Editing a minibinder against the methyltransferase RsmD

A tyrosine stands on one of the target's helices, offering a binder both an aromatic face and a hydroxyl group. Around it lie isoleucines, lysines and a short strand, with a second helix beyond. The target is the 16S rRNA (guanine(966)-N(2))-methyltransferase RsmD from Flavobacteriales, possibly just one domain of it, and the binder is a helical protein of 78 residues. All structures and binding outcomes here are computed predictions, and none comes from an assay.

Target sequence: MRIISGKFKGRKINYTNLRNVRPTTDRTKESLFNILNQYFIFEQINALDLFSGSGNISYELASRGVTKITSVEKNIKCIKFIYNISKTLDIKLNIVNSSVLKFLNATKLKFDLIIADPPYSHSKEEIQALIDLVFRKNILNKNGILIIEHHKKSIISDHELLFDTRTYGTNSLSFFK

Starting binder: MLTAVSRRLLAEFAEINPEFAAAFREKLIEQDPTDESEYIEAFSDALLQFDIDQSKLWDIMDEVFKELEESEEEEEEQ

Folding the sequences together gives this model.
Amino acid sequence: MRIISGKFKGRKINYTNLRNVRPTTDRTKESLFNILNQYFIFEQINALDLFSGSGNISYELASRGVTKITSVEKNIKCIKFIYNISKTLDIKLNIVNSSVLKFLNATKLKFDLIIADPPYSHSKEEIQALIDLVFRKNILNKNGILIIEHHKKSIISDHELLFDTRTYGTNSLSFFK
Amino acid sequence: MLTAVSRRLLAEFAEINPEFAAAFREKLIEQDPTDESEYIEAFSDALLQFDIDQSKLWDIMDEVFKELEESEEEEEEQ
Repeated sequence: MRIISGKFKGRKINYTNLRNVRPTTDRTKESLFNILNQYFIFEQINALDLFSGSGNISYELASRGVTKITSVEKNIKCIKFIYNISKTLDIKLNIVNSSVLKFLNATKLKFDLIIADPPYSHSKEEIQALIDLVFRKNILNKNGILIIEHHKKSIISDHELLFDTRTYGTNSLSFFK
Repeated sequence: MLTAVSRRLLAEFAEINPEFAAAFREKLIEQDPTDESEYIEAFSDALLQFDIDQSKLWDIMDEVFKELEESEEEEEEQ
């Protein structure tokens, strides 16, 4: 993976030793952050990266000036990898080894931005339950945005809080508030 | 009946944040971890109760388990 902009622009991160990690494409990540620039001043937000995997999104957030980042991942190999990269880049991440549902039920923190990239094995019902939990537990601050990356064929278009969907290749980003 | 690993982690964590160390002790008793993965899970569960800078705490976790790994390798070579 490659950091696209900010403090670590052009920095390459090798994650080939991580199994079952789906890379976010540079095009998808660039498009996501171009949209996020329209909504946020990055230095002022509290961000949550759910299903962090290799930490790709968390590193980009930090590079662009986000100082409050929580990375949630269940896989211990990914957690140790994220810790090591955070040391290499000298960035502060709140690194949490937990399932996403356990974290969302237990956390008392609120976030301005939540990005979730659930594995493709998640059903439509599991993705709906994730969305409903975020909003039922009031985990988003006022004007906060939940963003879910999903396969373009996964249909979540009937959720009442959905306000935008962008498609890049085989994947879509859906935006909730 | 805390293990030597648990006692070391508790002592080092208490130097940084005694309240966190107390919460971690409760997780160690509840979960009785036996390997690094289970210790990291207990550590993360205790952290859910706090909004604290975890970087030094993570460094301690990493150091302890790297030393244990090195000790096991030396014993196998003997």

In the starting model, the binder's fourth helix meets that tyrosine, target Y83, with W58, D59 and D62. Its third helix runs from target I76 and K80 past N97 to K102, and the loop between the two helices reaches target F103, A106 and L109. Each candidate is made from the best design so far and compared with it.

Candidate 1. The edit is Q54→Y, in the binder's fourth helix. The glutamine lies against the target's strand at N94 and I95 and hydrogen-bonds to the I95 backbone. In the prediction, Q54→Y appears to boost binding. The tyrosine rests on N94 and V96, and a backbone hydrogen bond to N94 replaces the one to I95. A broad ring probably covers this strand better than a slim amide, particularly the nonpolar V96. Y54 is carried forward.

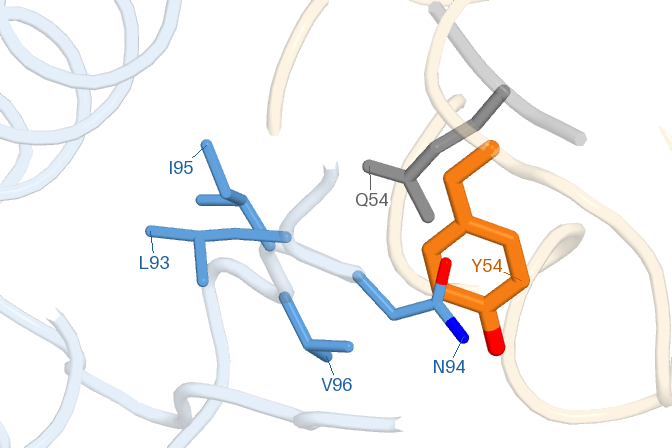
Q54→Y beside target L93, N94, I95 and V96, with the old side chain in gray, the new one in orange and target residues in blue. The close-ups each come from a single predicted structure, whose polar contacts are dashed; a bond that most other predictions lack is treated as absent in the text.

Candidate 2. The edit is I52→V, in the binder's loop, where the isoleucine only grazes target N94. Modelled with the target, the variant is seemingly a weaker binder. Valine grazes N94 too, so the contacts do not explain the loss. The missing carbon may help support the loop from within the binder. I52 stays.

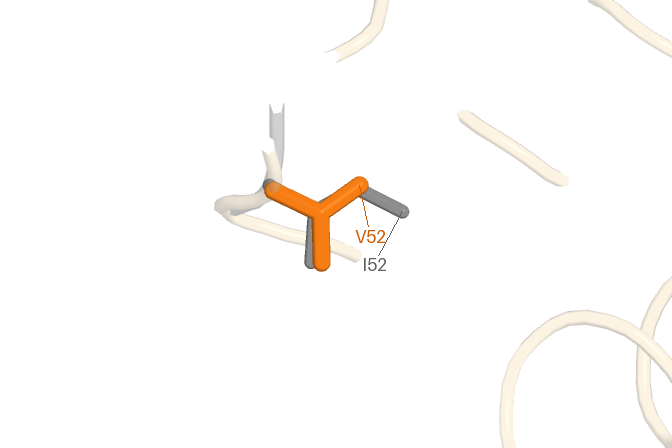
I52→V, with no target residue near enough to be drawn.

Candidate 3. The edit is S55→H, in the fourth helix, replacing a serine that just brushes target K92. Predicted affinity is diminished versus the best design so far. Yet the histidine leans on K92, and elsewhere binder S37 settles against target I76 and binder I40 against K80. These added contacts leave the decline unexplained, and they show that touching more of the target need not improve a design. S55 stays.

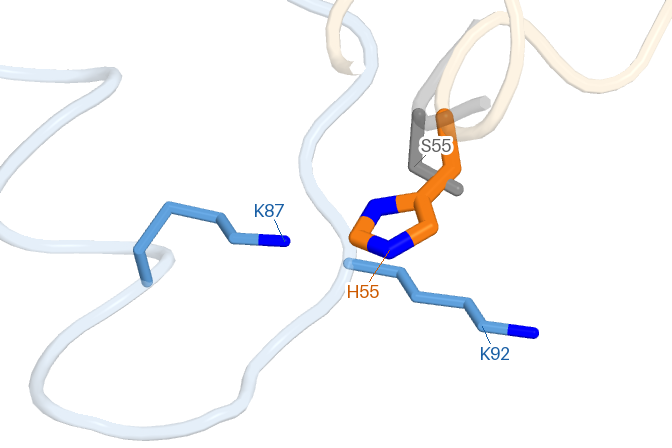
S55→H with target K87 and K92.

Candidate 4. The edit is Y54→E, removing the ring that covers target N94 and V96. With it introduced, computed affinity falls sharply. The binder no longer has a reliable placement, so no new contacts can be read. Glutamate is about the size of the original glutamine, which did allow a defined complex, so charge is a likely culprit alongside the lost ring: a carboxylate is poorly suited to lying on a valine or beside backbone carbonyls. Y54 stays.

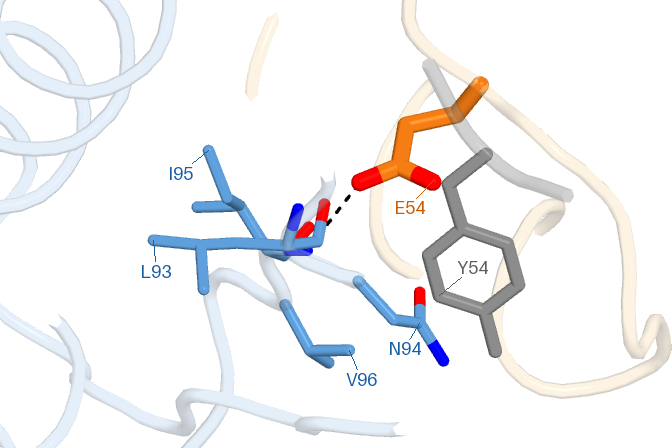
Y54→E beside target L93, N94, I95 and V96.

Candidate 5. The edits are D45→E, Q49→G and D62→M. Binder D45, in the third helix, forms a salt bridge with target K102; Q49, in the loop, has no lasting contact; and D62, in the fourth helix, lies against target Y83. Together the edits make the binder stickier in the model. E45 keeps the salt bridge and also lies along K102, G49 skims target K108, and M62 takes over the contact with Y83. Binder S44 also meets target V96. Glutamate's extra reach, glycine's freedom in a loop and methionine's nonpolar surface against a ring are all plausible gains, but none can be credited alone. All three are carried forward.

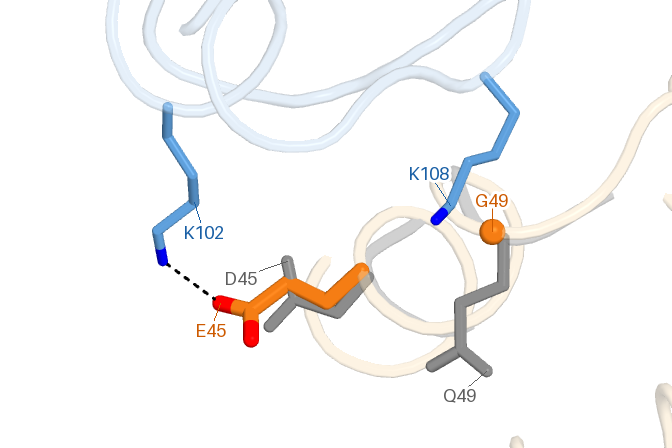
D45→E and Q49→G with target K102 and K108.

Candidate 6. The edit is S37→D, in the third helix, where the serine makes only glancing contact with target I76 and K80. By the prediction, S37→D appears to strengthen binding. The aspartate sits against I76 and forms a salt bridge with K80, which already pairs with binder E36. The likely gain comes from putting a negative charge within reach of the lysine, where there was only a short neutral side chain. D37 is carried forward.

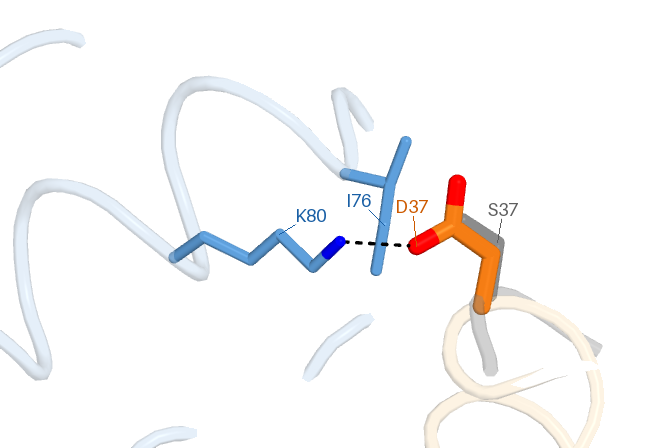
S37→D with target I76 and K80.

Candidate 7. The edit is W58→L, in the fourth helix. The tryptophan fits against target I79, Y83 and I95 and hydrogen-bonds to the I95 backbone. The modelled variant is seemingly a far weaker binder. Leucine still touches Y83 and I95, but it loses I79 and the hydrogen bond. Being hydrophobic is apparently not enough here: the indole spans the space between the target's helix and strand and offers an NH donor, and leucine has neither the reach nor the donor. W58 stays.

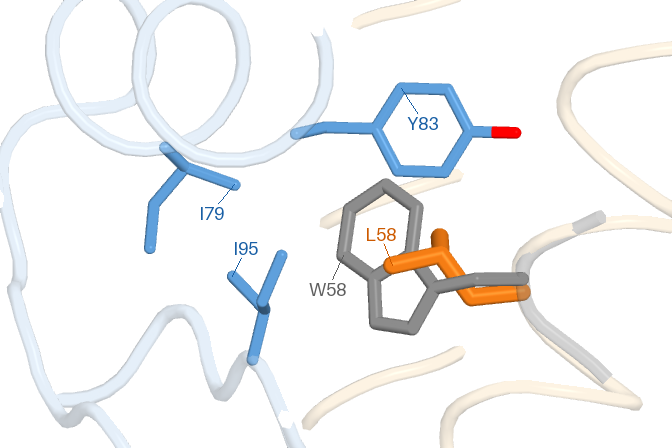
W58→L with target I79, Y83 and I95.

Candidate 8. The edits are D37→Q, W58→V and M62→Y. Binder D37 touches target I76 and pairs with K80, W58 fills the space among I79, Y83 and I95, and M62 rests on Y83. Predicted affinity is greatly diminished, and the model cannot settle on a bound arrangement. Valine is smaller still than the leucine just tried, which makes it a strong suspect. However, the charge at 37 also disappears and a bulky ring arrives at 62, so the blame cannot be apportioned. None of the edits is kept.

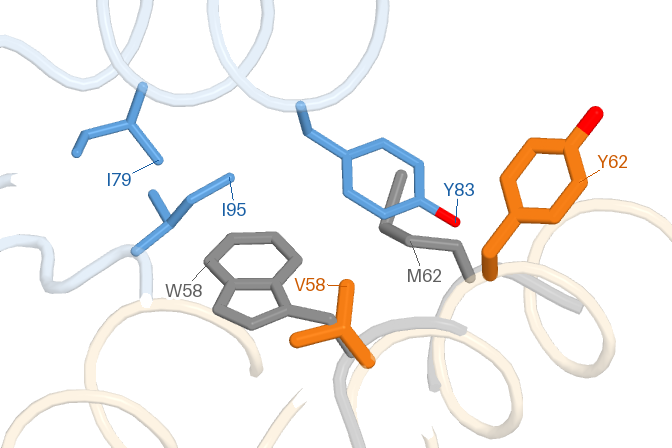
W58→V and M62→Y, overlaid on the earlier design's pose, with target I79, Y83 and I95.

Candidate 9. The edits are E41→Q, S55→H and W58→L. Binder E41, in the third helix, grazes target N97, S55 by now rests against K92, and W58 holds its place among I79, Y83 and I95. With these introduced, computed affinity drops steeply. Q41 still grazes N97, while H55 keeps the K92 contact and adds a backbone hydrogen bond to N94. L58 again loses I79 and the bond to I95, and binder E45 no longer lies along K102. W58→L alone gave a large predicted loss, so it could account for this one, and the other edits do not rescue it. The best design so far is unchanged.

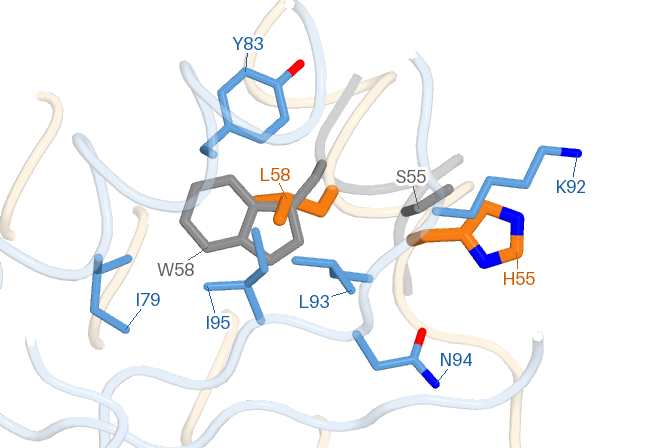
W58→L and S55→H with target I79, Y83, K92, L93, N94 and I95.

Candidate 10. The edit is M62→L, exchanging the methionine on target Y83 for a residue of similar size. It renders the binder much less sticky in the prediction. Leucine still touches Y83, although some way off binder I40 loses its contact with target K80. The contacts hardly explain so large a drop. Perhaps the branched leucine cannot adapt to the ring as flexible methionine does and shifts the whole binder a little. Since aspartate served here in earlier designs, greasiness alone is unlikely to be what this position needs. M62 stays.

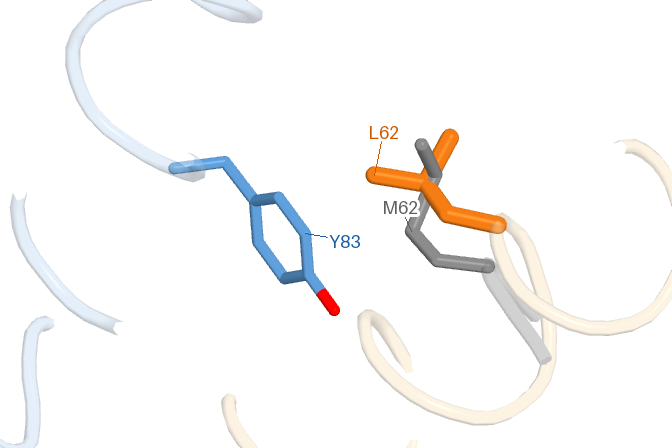
M62→L with target Y83.

Candidate 11. The edit is S55→H, now made alone in a design that carries D37, E45, G49 and M62, and whose serine rests against target K92. According to the calculation, it appears to compromise binding. Histidine touches the same lysine and gains nothing new. The contacts again give no clear cause, but the same result in two backgrounds suggests that a small side chain suits this spot better than an imidazole. S55 stays.

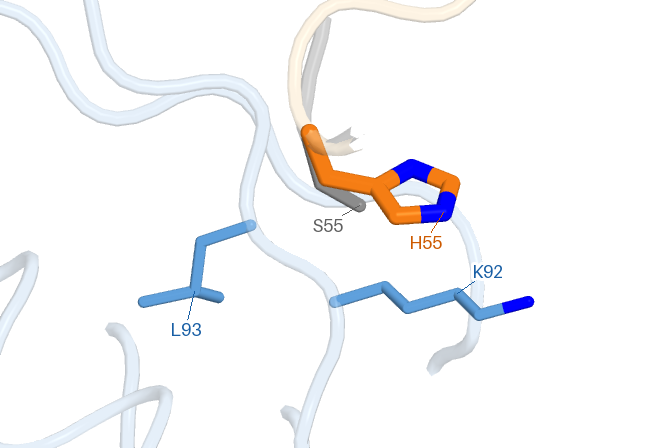
S55→H with target K92 and L93.

Candidate 12. The edits are I40→L, G49→P and I52→V. Binder I40, in the third helix, lies against target I76 and K80. In the loop, G49 skims A106, T107 and K108, and I52 grazes N94. Modelled in complex, this variant is seemingly a much weaker binder. L40 keeps the same partners, P49 skims only A106 and K108, and V52 has no lasting contact. These small shifts say little about so large a loss. I52→V was unfavorable alone, and proline may forbid a loop shape that glycine allows, but the edits' shares are unknown. None is kept.

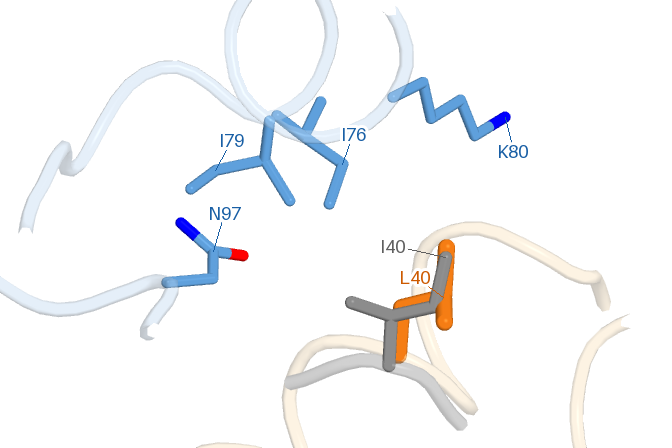
I40→L with target I76, I79, K80 and N97.

Candidate 13. The edit is F50→L, in the loop, where the phenylalanine lightly touches target L109. Predicted affinity is lower than for the best design so far. Leucine makes no steady contact with the target, and binder E45 stops lying along K102. As with I52, the larger side chain may brace the loop and so position the neighbors that do meet the target. F50 stays.

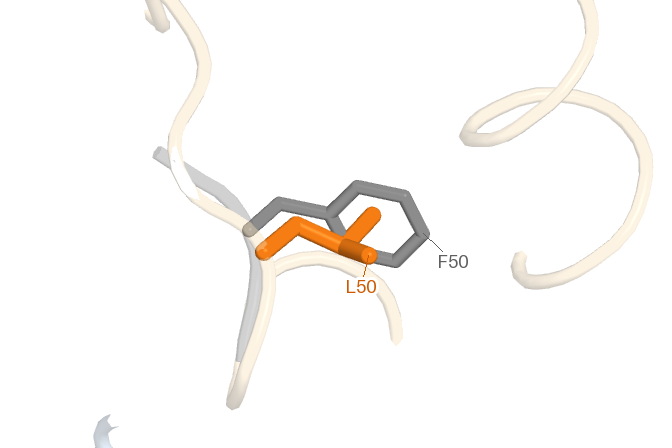
F50→L, with no target residue close enough to be drawn.

Candidate 14. The edits are E36→R, L48→A and M62→E. Binder E36 forms a salt bridge with target K80, L48 sits against F103 and A106, and M62 rests on Y83. With these introduced, computed affinity falls a long way, and no dependable pose remains. Arginine brings a positive charge toward a lysine, alanine strips most of the side chain from a hydrophobic contact, and glutamate puts a charge where methionine met the ring. Any of these could contribute, and none is isolated. All three are dropped.

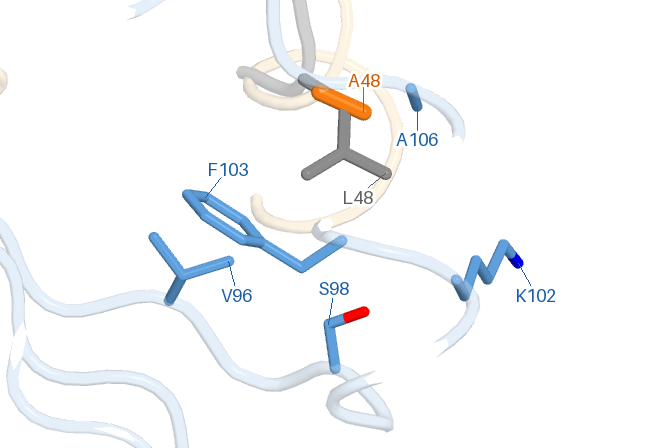
L48→A, overlaid on the earlier design's pose, with target V96, S98, K102, F103 and A106.

Candidate 15. The edits are E36→L, K56→E and E74→D. Binder E36 pairs with target K80, while K56 and E74, both in the fourth helix, have no regular contact with the target. In the model, the binder is about as sticky as before. L36 merely brushes K80, positions 56 and 74 remain out of contact, and binder I40 gains a contact with target N97. The E36 salt bridge seems dispensable here, perhaps because D37 also serves K80, though the other edits could mask a cost. The best design so far is retained.

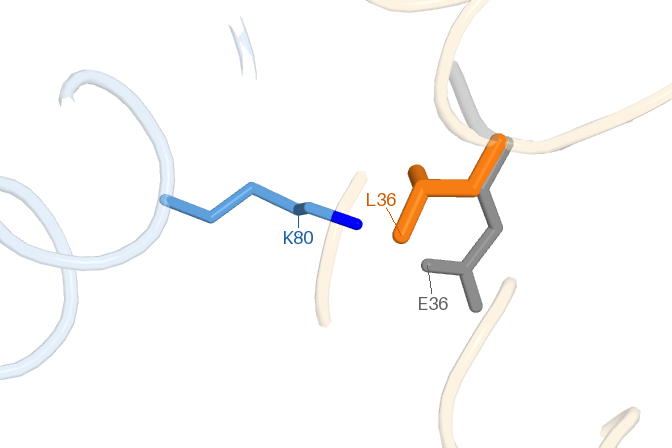
E36→L with target K80.

The best design overall is candidate 6, which carries S37→D, D45→E, Q49→G, Q54→Y and D62→M. It is predicted to bind far better than the starting design, and its interface is modelled with confidence.

Final binder: MLTAVSRRLLAEFAEINPEFAAAFREKLIEQDPTDEDEYIEAFSEALLGFDIDYSKLWDIMMEVFKELEESEEEEEEQ

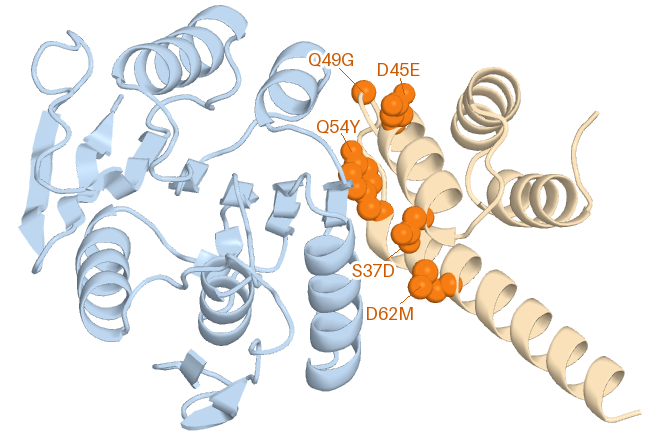
The final complex, with the target in pale blue, the binder in pale orange and the side chains that differ from the start as orange spheres.

For this target, the predictions favor aromatic residues on the binder's fourth helix. Position 58 calls for tryptophan, which spans target I79, Y83 and I95 and hydrogen-bonds to the strand backbone. Position 54 does best with tyrosine over target N94 and V96, and position 62 with methionine, rather than leucine, against Y83.

Around these, the predictions favor acidic side chains facing the target's lysines, with the clearest evidence for aspartate at 37 beside K80. The best design also pairs E45 with K102, D53 with K92, D59 with K87 and E36 with K80, though the last appears replaceable. Binder I40 on target I76 and K80, L48 on F103 and A106, and S44 hydrogen-bonded to the N97 backbone complete the main contacts, but none of them was edited alone.

The predictions argue against smaller aliphatic residues at 58, glutamate at 54 and histidine at 55, where serine does better. They also argue against trimming F50 or I52, which seem to matter in the binder's loop even though they scarcely meet the target.